# Nanobody mutations against a transglycosylase SLT domain-containing protein

The target is a transglycosylase SLT domain-containing protein from a marine sediment metagenome.

Target sequence: MALGGTVSYTALGEIVAGYDWPTNEAFQVVDCESRWNPLAVSWAGSRGLMQLMPVHAWRFAARGWDYWTDVFVPERNVAIGYELWLEQGWIPWDCY

Starting nanobody, numbered sequentially along the chain: EVQLVESGGGLVQAGGSLRLSCVASGIDISNDILAWYRQPPGNERDWVATIKGGATYYADSVKGRFTVSRDNAKNTLYLQMNSLEPEDTATYYCWDENRFIWGQGTLVTVSS

Modelled complex:
Amino acid sequence: MALGGTVSYTALGEIVAGYDWPTNEAFQVVDCESRWNPLAVSWAGSRGLMQLMPVHAWRFAARGWDYWTDVFVPERNVAIGYELWLEQGWIPWDCY
Amino acid sequence: EVQLVESGGGLVQAGGSLRLSCVASGIDISNDILAWYRQPPGNERDWVATIKGGATYYADSVKGRFTVSRDNAKNTLYLQMNSLEPEDTATYYCWDENRFIWGQGTLVTVSS
């Protein structure tokens, strides 16, 4: 479980590796997007471990989540990132 | 050239109804994830509704009052807005998630 502001790379890596995308590619994308910081916010407004934009709020809402808070929860951020990857591969992430 | 063009906005009294249209040109939207967002004056854009295939999703604030739909033959996304409230006042934007394209917006003003 992620704790606010202090989560080990081992715990974050396990979350990301728990999905069946190519693990080395996913690790590279997360490292480049957020430097493994689940609280990251870019000047363009992308948020969290996989730098998800607010246009993905409906995906959070469909699960009963709130984008503005839950995008910073590593498990929820990565779950939504995986949903996008299933639909579009790595296209949404310039870091790939 | 690819673009999304919203229309149908205007001034309406509380309790009234309005139907917004978003016409796509240069692309076929029939298989895309499409959404409506709104930006109240001085605030950030908020999600309103999404259509993906046959499934529809709504923000809690509009459930039961707003209906998103599309007409693939007309390459058009719609938002039917019923029981309008002053809090619904905003510029409404069409969004194609697959192509990362916003429309330019149509203003809806709901007077009390």
């Amino acid at each position: 479980m992620a704790l606010g502001g202090t989560v080990s790379y081992t715990a974050l890596g396990e979350i990301v590796a728990g999905y069946d995308w190519p693990t080395n590619e996913a690790f590279q994308v997360v490292d480049c997007e957020s430097r493994w910081n689940p609280l990251a916010v870019s000047w363009a407004g992308s948020r969290g471990l996989m730098q998800l934009m607010p246009v993905h709020a409906w995906r959070f809402a469909a699960r009963g989540w709130d984008y503005w808070t839950d995008v910073f929860v590593p498990e929820r951020n990565v779950a939504i990132g995986y949903e996008l990857w299933l639909e579009q591969g790595w296209i949404p992430w310039d870091c790939y | 050239e690819v673009q999304l063009v919203e229309s149908g906005g205007g001034l309406v009294q509380a309790g009234g109804s309005l139907r917004l249209s978003c016409v796509a040109s240069g692309i076929d939207i029939s298989n895309d994830i499409l959404a409506w967002y709104r930006q109240p004056p001085g605030n950030e854009r908020d999600w309103v509704a999404t259509i993906k295939g046959g499934a529809t999703y709504y923000a809690d604030s509009v459930k039961g009052r707003f209906t998103v739909s599309r007409d693939n033959a007309k390459n058009t996304l719609y938002l039917q807005m019923n029981s309008l409230e002053p809090e619904d006042t905003a510029t409404y934007y069409c969004w194609d998630e697959n192509r990362f394209i916003w429309g330019q917006g149509t203003l809806v003003t709901v007077s009390s």

All structures and binding effects here are computed rather than measured, and they may be mistaken.

## 1. Ile33 to Leu

Changing binder Ile33 to Leu in CDR1 is predicted to impair binding. Leucine keeps the size and hydrophobicity of isoleucine but branches farther from the backbone. Neither design is placed reliably on the target, so contacts cannot explain the difference, and the starting design remains the parent.

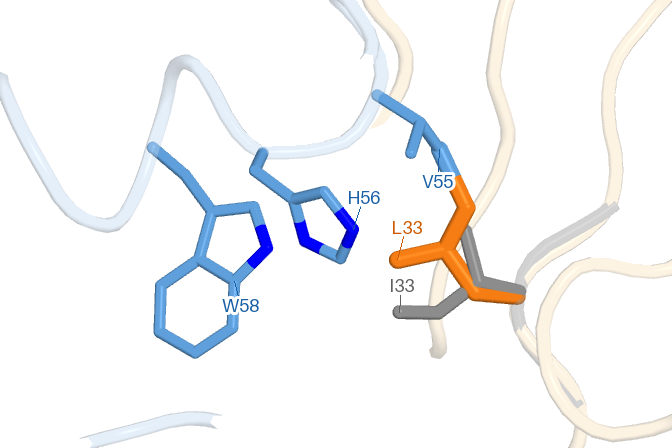
Binder Ile33 to Leu, superimposed near target Val55, His56 and Trp58, with the old side chain gray, the new one orange and target residues blue. Throughout, dashed lines are the polar contacts of just the one model drawn; some don't hold up in repeat predictions, and the text doesn't count them.

## 2. Leu34 to Met and Asn98 to Phe

Together, binder Leu34 to Met in CDR1 and Asn98 to Phe in CDR3 are predicted to be harmless, with no clear gain. The first makes a hydrophobic side chain more flexible, and the second replaces an amide with an aromatic ring. The binding position is uncertain before and after, and neither mutation is kept.

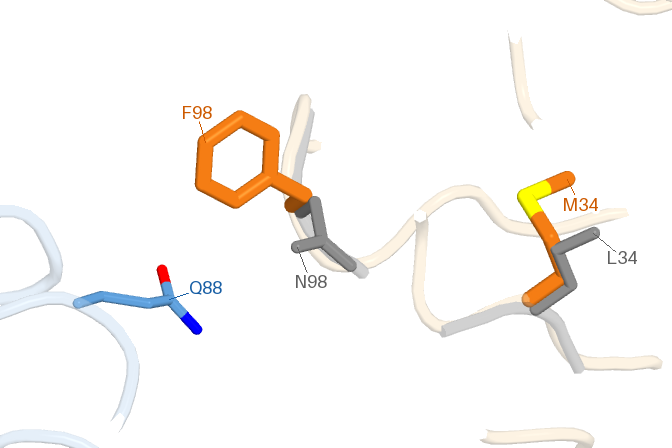
Binder Leu34 to Met and Asn98 to Phe, with target Gln88.

## 3. Tyr57 to Lys and Asn98 to Lys

With Tyr57 to Lys in CDR2 and Asn98 to Lys in CDR3, the binder is less likely to bind, by the model. The pair adds positive charge and removes an aromatic ring. No dependable interface is available to show which change matters, and both are dropped.

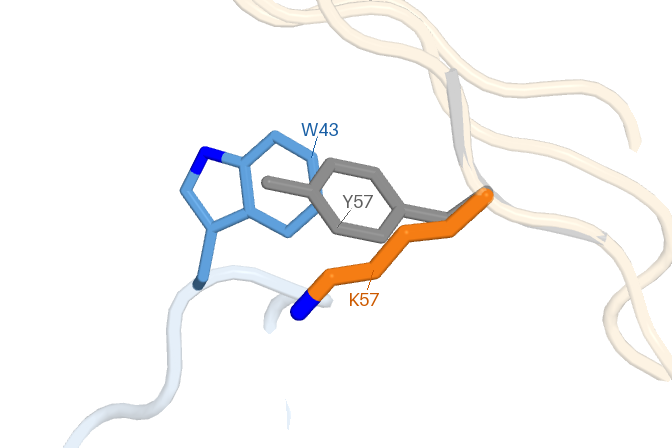
Binder Tyr57 to Lys in superimposed designs, with target Trp43.

## 4. Glu97 to Gln

Binder Glu97 to Gln in CDR3 comes out behind in the prediction. Glutamine has nearly the same shape without the negative charge, which suggests that the carboxylate is useful. Neither design settles on a site that could confirm this, and Glu97 stays.

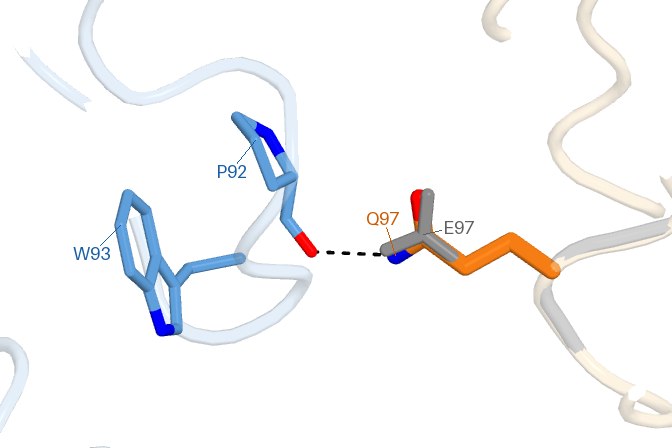
Binder Glu97 to Gln in superimposed designs, with target Pro92 and Trp93.

## 5. Trp95 to Phe

Replacing binder Trp95 with Phe in CDR3 is predicted to improve binding. The parent has no well-defined position on the target, whereas the variant does, with Phe95 resting against Val55 in a target loop. The smaller ring may fit beside this compact hydrophobic side chain more easily than the bulky indole. The variant becomes the parent.

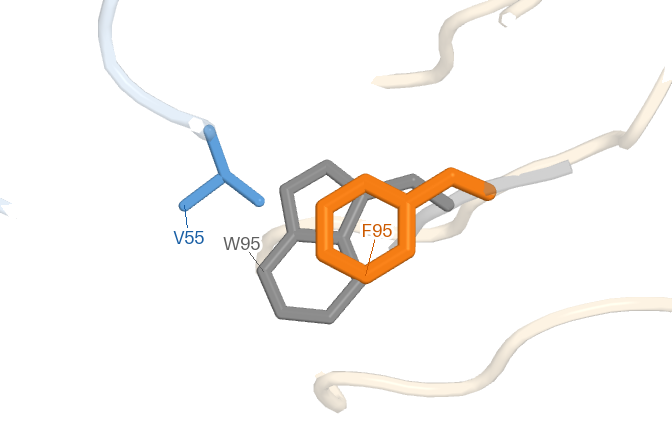
Binder Trp95 to Phe, with target Val55.

## 6. Tyr57 to Phe

Binder Tyr57 to Phe leaves predicted binding about the same. Both rings lie against Trp58 and Ala62 on a target helix, so the tyrosine hydroxyl appears dispensable. Binder Lys52 loses its contact with target Trp58 at no evident overall cost. The parent retains Tyr57.

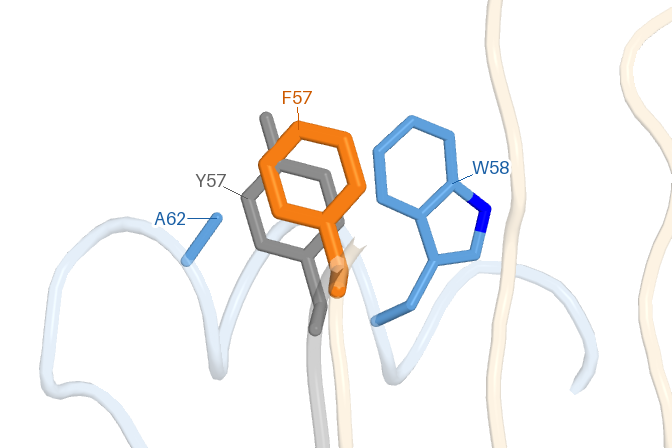
Binder Tyr57 to Phe, with target Trp58 and Ala62.

## 7. Ile33 to Asn

Binder Ile33 to Asn is predicted to diminish binding. In the parent, Ile33 sits against target Trp58, and with Asn the binder's placement becomes uncertain. A polar amide is probably a poorer partner for the indole, although the earlier setback with Leu suggests that shape also counts. Ile33 is kept.

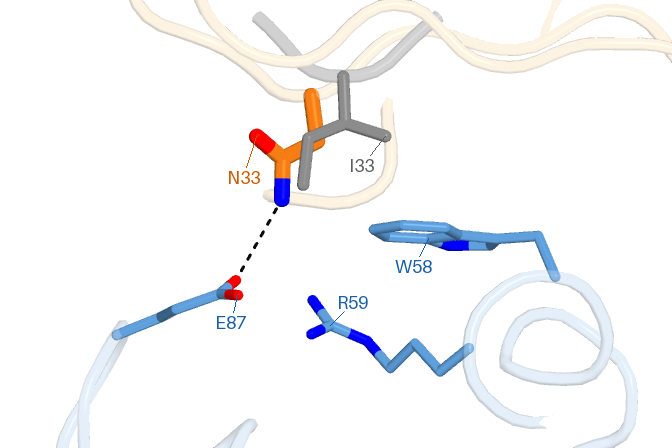
Binder Ile33 to Asn, with target Trp58, Arg59 and Glu87.

## 8. Ile33 to Pro and Phe95 to Leu

The combination of binder Ile33 to Pro and Phe95 to Leu comes out far behind in the prediction. The original residues contact target Trp58 and Val55, respectively, and the variant has no reliable interface. Proline may distort CDR1, and leucine lacks a flat aromatic face, but their effects cannot be separated. The parent stands.

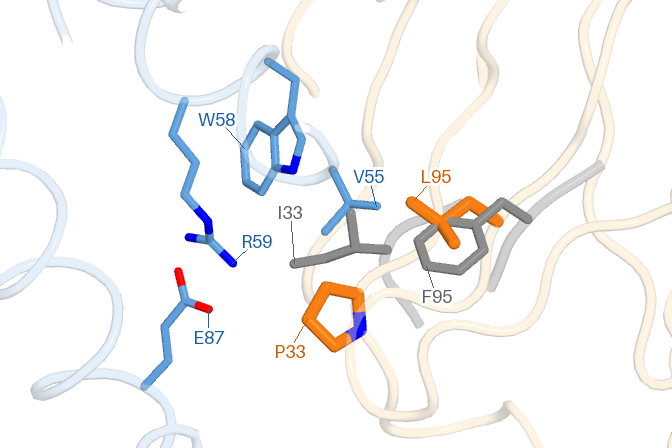
Binder Ile33 to Pro and Phe95 to Leu, with target Val55, Trp58, Arg59 and Glu87.

## 9. Phe95 to Gly

Binder Phe95 to Gly is predicted to be very harmful. It removes the ring that meets target Val55, and the model no longer places the binder with confidence. Glycine probably leaves a gap and may loosen the base of CDR3. Since Trp also trails Phe, the position seems to need a side chain of the proper size, and Phe95 stays.

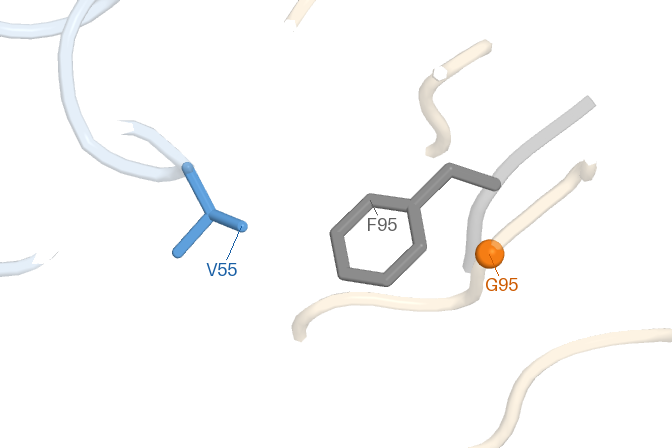
Binder Phe95 to Gly, with target Val55.

## 10. Lys52 to Gly and Phe100 to Tyr

A binder carrying Lys52 to Gly in CDR2 and Phe100 to Tyr in CDR3 is much less likely to bind, by the model. In the parent, Lys52 leans on target Trp58 and forms a salt bridge with target Glu87, while Phe100 contacts target Val55. The variant lacks a settled position. The lost charge pair, a hydroxyl added at a hydrophobic contact, or both could be responsible, and neither mutation is carried forward.

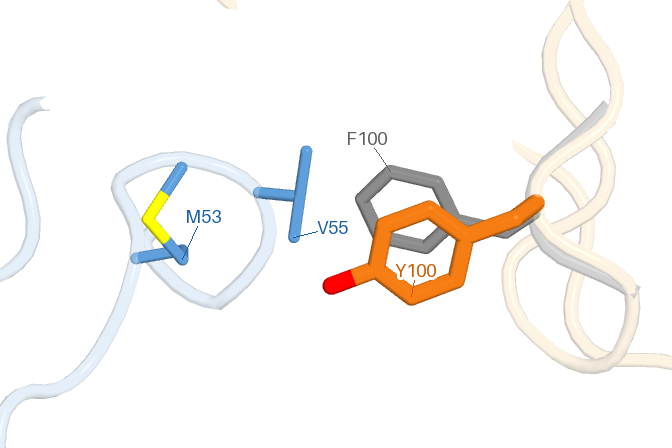
Binder Phe100 to Tyr in superimposed designs, with target Met53 and Val55.

## 11. Tyr57 to Trp and Phe95 to Val

Binder Tyr57 to Trp with Phe95 to Val is predicted to impair binding severely. The parent's Tyr57 covers target Trp58 and Ala62, and its Phe95 meets target Val55, but no credible interface remains in the variant. Tryptophan may crowd the helix, or valine may be too short to replace the ring. The parent is unchanged.

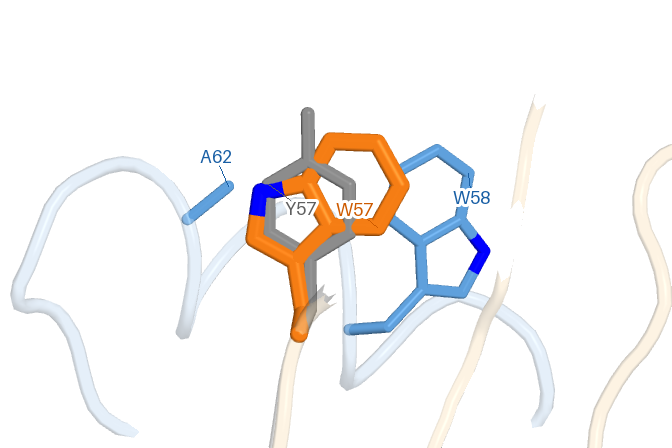
Binder Tyr57 to Trp in superimposed designs, with target Trp58 and Ala62.

## 12. Thr50 to Val

Binder Thr50 to Val in CDR2 is predicted to boost binding greatly. Both residues contact target Trp58. Valine keeps threonine's branched shape but has a methyl in place of the hydroxyl, which likely suits the nonpolar face of the indole. The gain comes even though binder Lys52 loses contact with target Trp58 and binder Glu97 loses a hydrogen bond to target His56. This variant is the new parent.

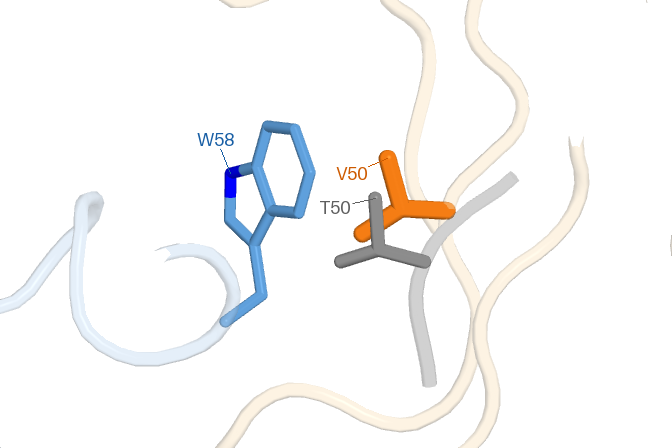
Binder Thr50 to Val, with target Trp58.

## 13. Ile33 to Phe and Lys52 to Arg

Pairing binder Ile33 to Phe with Lys52 to Arg is predicted to diminish binding sharply. In this parent, Ile33 only grazes target Trp58, Arg59 and Glu87. Binder Lys52 forms a salt bridge with target Glu87 while lying near the like charge of target Arg59. The variant cannot be placed reliably, perhaps because one or both larger side chains crowd this region, and it is discarded.

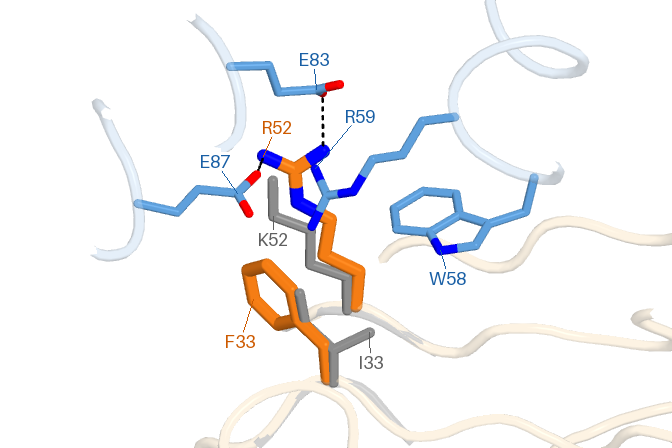
Binder Ile33 to Phe and Lys52 to Arg, with target Trp58, Arg59, Glu83 and Glu87.

## 14. Val50 to Leu

Binder Val50 to Leu falls far behind in the prediction. Valine fits against target Trp58, whereas the leucine variant has no clear binding position. Both are hydrophobic, so leucine's extra length or different branching is the likely problem. With the Thr result, this points to a site that needs a side chain both compact and nonpolar. Val50 remains.

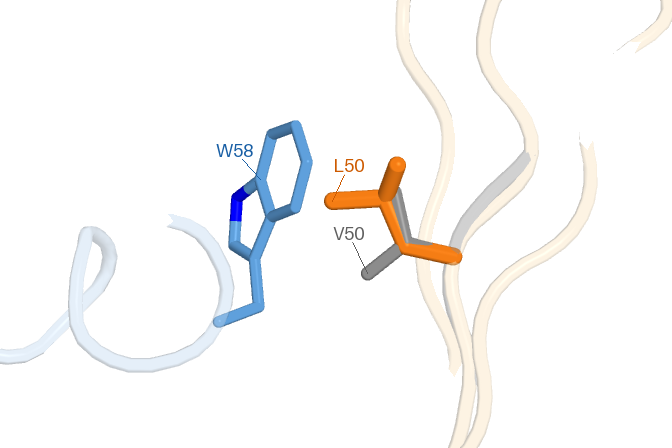
Binder Val50 to Leu in superimposed designs, with target Trp58.

## 15. Gly54 to Asp and Asn98 to Phe

Binder Gly54 to Asp in CDR2 and Asn98 to Phe in CDR3 are together predicted to be helpful. Binder position 54 makes no persistent target contact in either design. Asn98 makes none either, but Phe98 reaches Gln88 on a target helix and may usefully extend the interface. Its contribution is not isolated, however, and it brought no clear gain alongside Met34 in the earlier, poorly placed parent. Both mutations are carried forward.

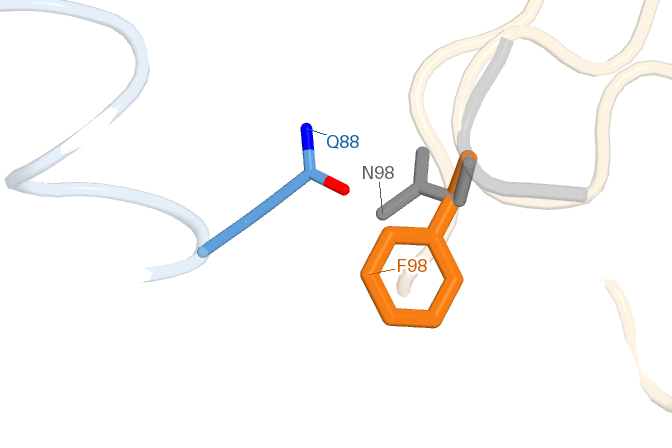
Binder Asn98 to Phe, with target Gln88.

## 16. Tyr57 to Ile

Binder Tyr57 to Ile makes the design far less likely to bind, by the model. The tyrosine ring spans target Trp58 and Ala62, and without it the placement becomes unreliable. Because Phe is tolerated here, a flat ring seems to matter more than hydrophobicity alone. The parent keeps Tyr57.

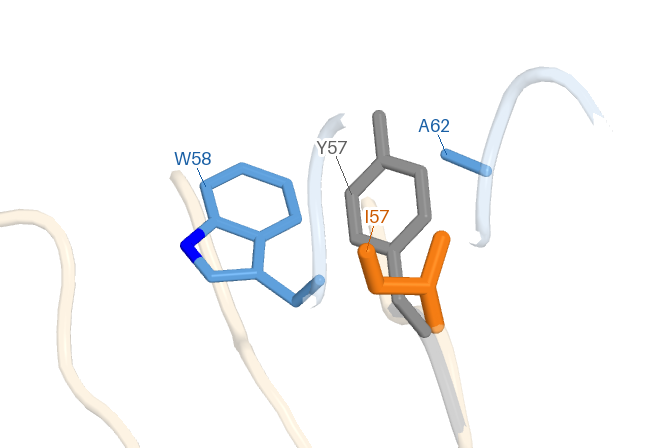
Binder Tyr57 to Ile, with target Trp58 and Ala62.

## The best design and what the target favors

The best design comes from trial 15 and carries Thr50 to Val, Gly54 to Asp, Trp95 to Phe and Asn98 to Phe. It comes out far ahead of the starting design in the prediction, with an interface modelled at moderate confidence.

Final sequence: EVQLVESGGGLVQAGGSLRLSCVASGIDISNDILAWYRQPPGNERDWVAVIKGDATYYADSVKGRFTVSRDNAKNTLYLQMNSLEPEDTATYYCFDEFRFIWGQGTLVTVSS

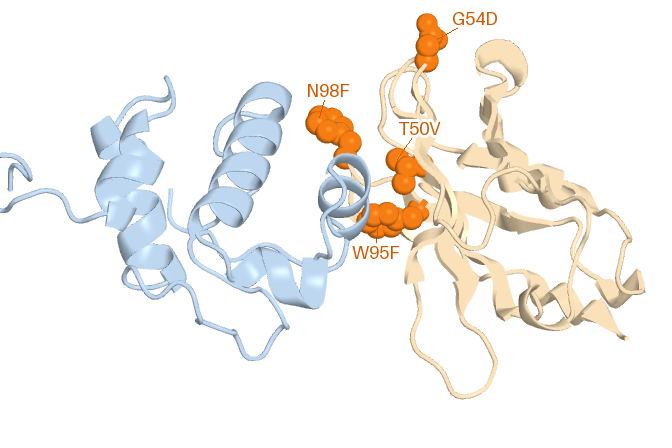
The final complex, with the target pale blue, the binder pale orange and side chains that differ from the start shown as orange spheres.

The predictions favor close, nonpolar packing around target Trp58 and Val55. Target Trp58 is surrounded by binder Ile33, Val50, Tyr57 and framework Trp47, which also meets target Ala61. The preferred binder residues are isoleucine at 33, compact valine at 50, and tyrosine or phenylalanine at 57. Target Val55 is covered by binder Phe95 and Phe100, while framework Tyr37 hydrogen-bonds to its backbone. Binder Phe98 adds a contact with target Gln88, though its separate value is uncertain.

The predictions also favor keeping the complementary charges. Binder Lys52 pairs with target Glu87, although it is never mutated alone. Binder Glu97 pairs with target Arg59, contacts target His56 and hydrogen-bonds to target Trp58. Each also lies near a like charge on the target, so exact placement probably matters.

The single mutations to avoid in the binder, by the model, are Leu or Asn at 33, Leu or a return to Thr at 50, Ile at 57, Gly or a return to Trp at 95, and Gln at 97. Across the hydrophobic contacts, the predictions favor a matching shape over added bulk.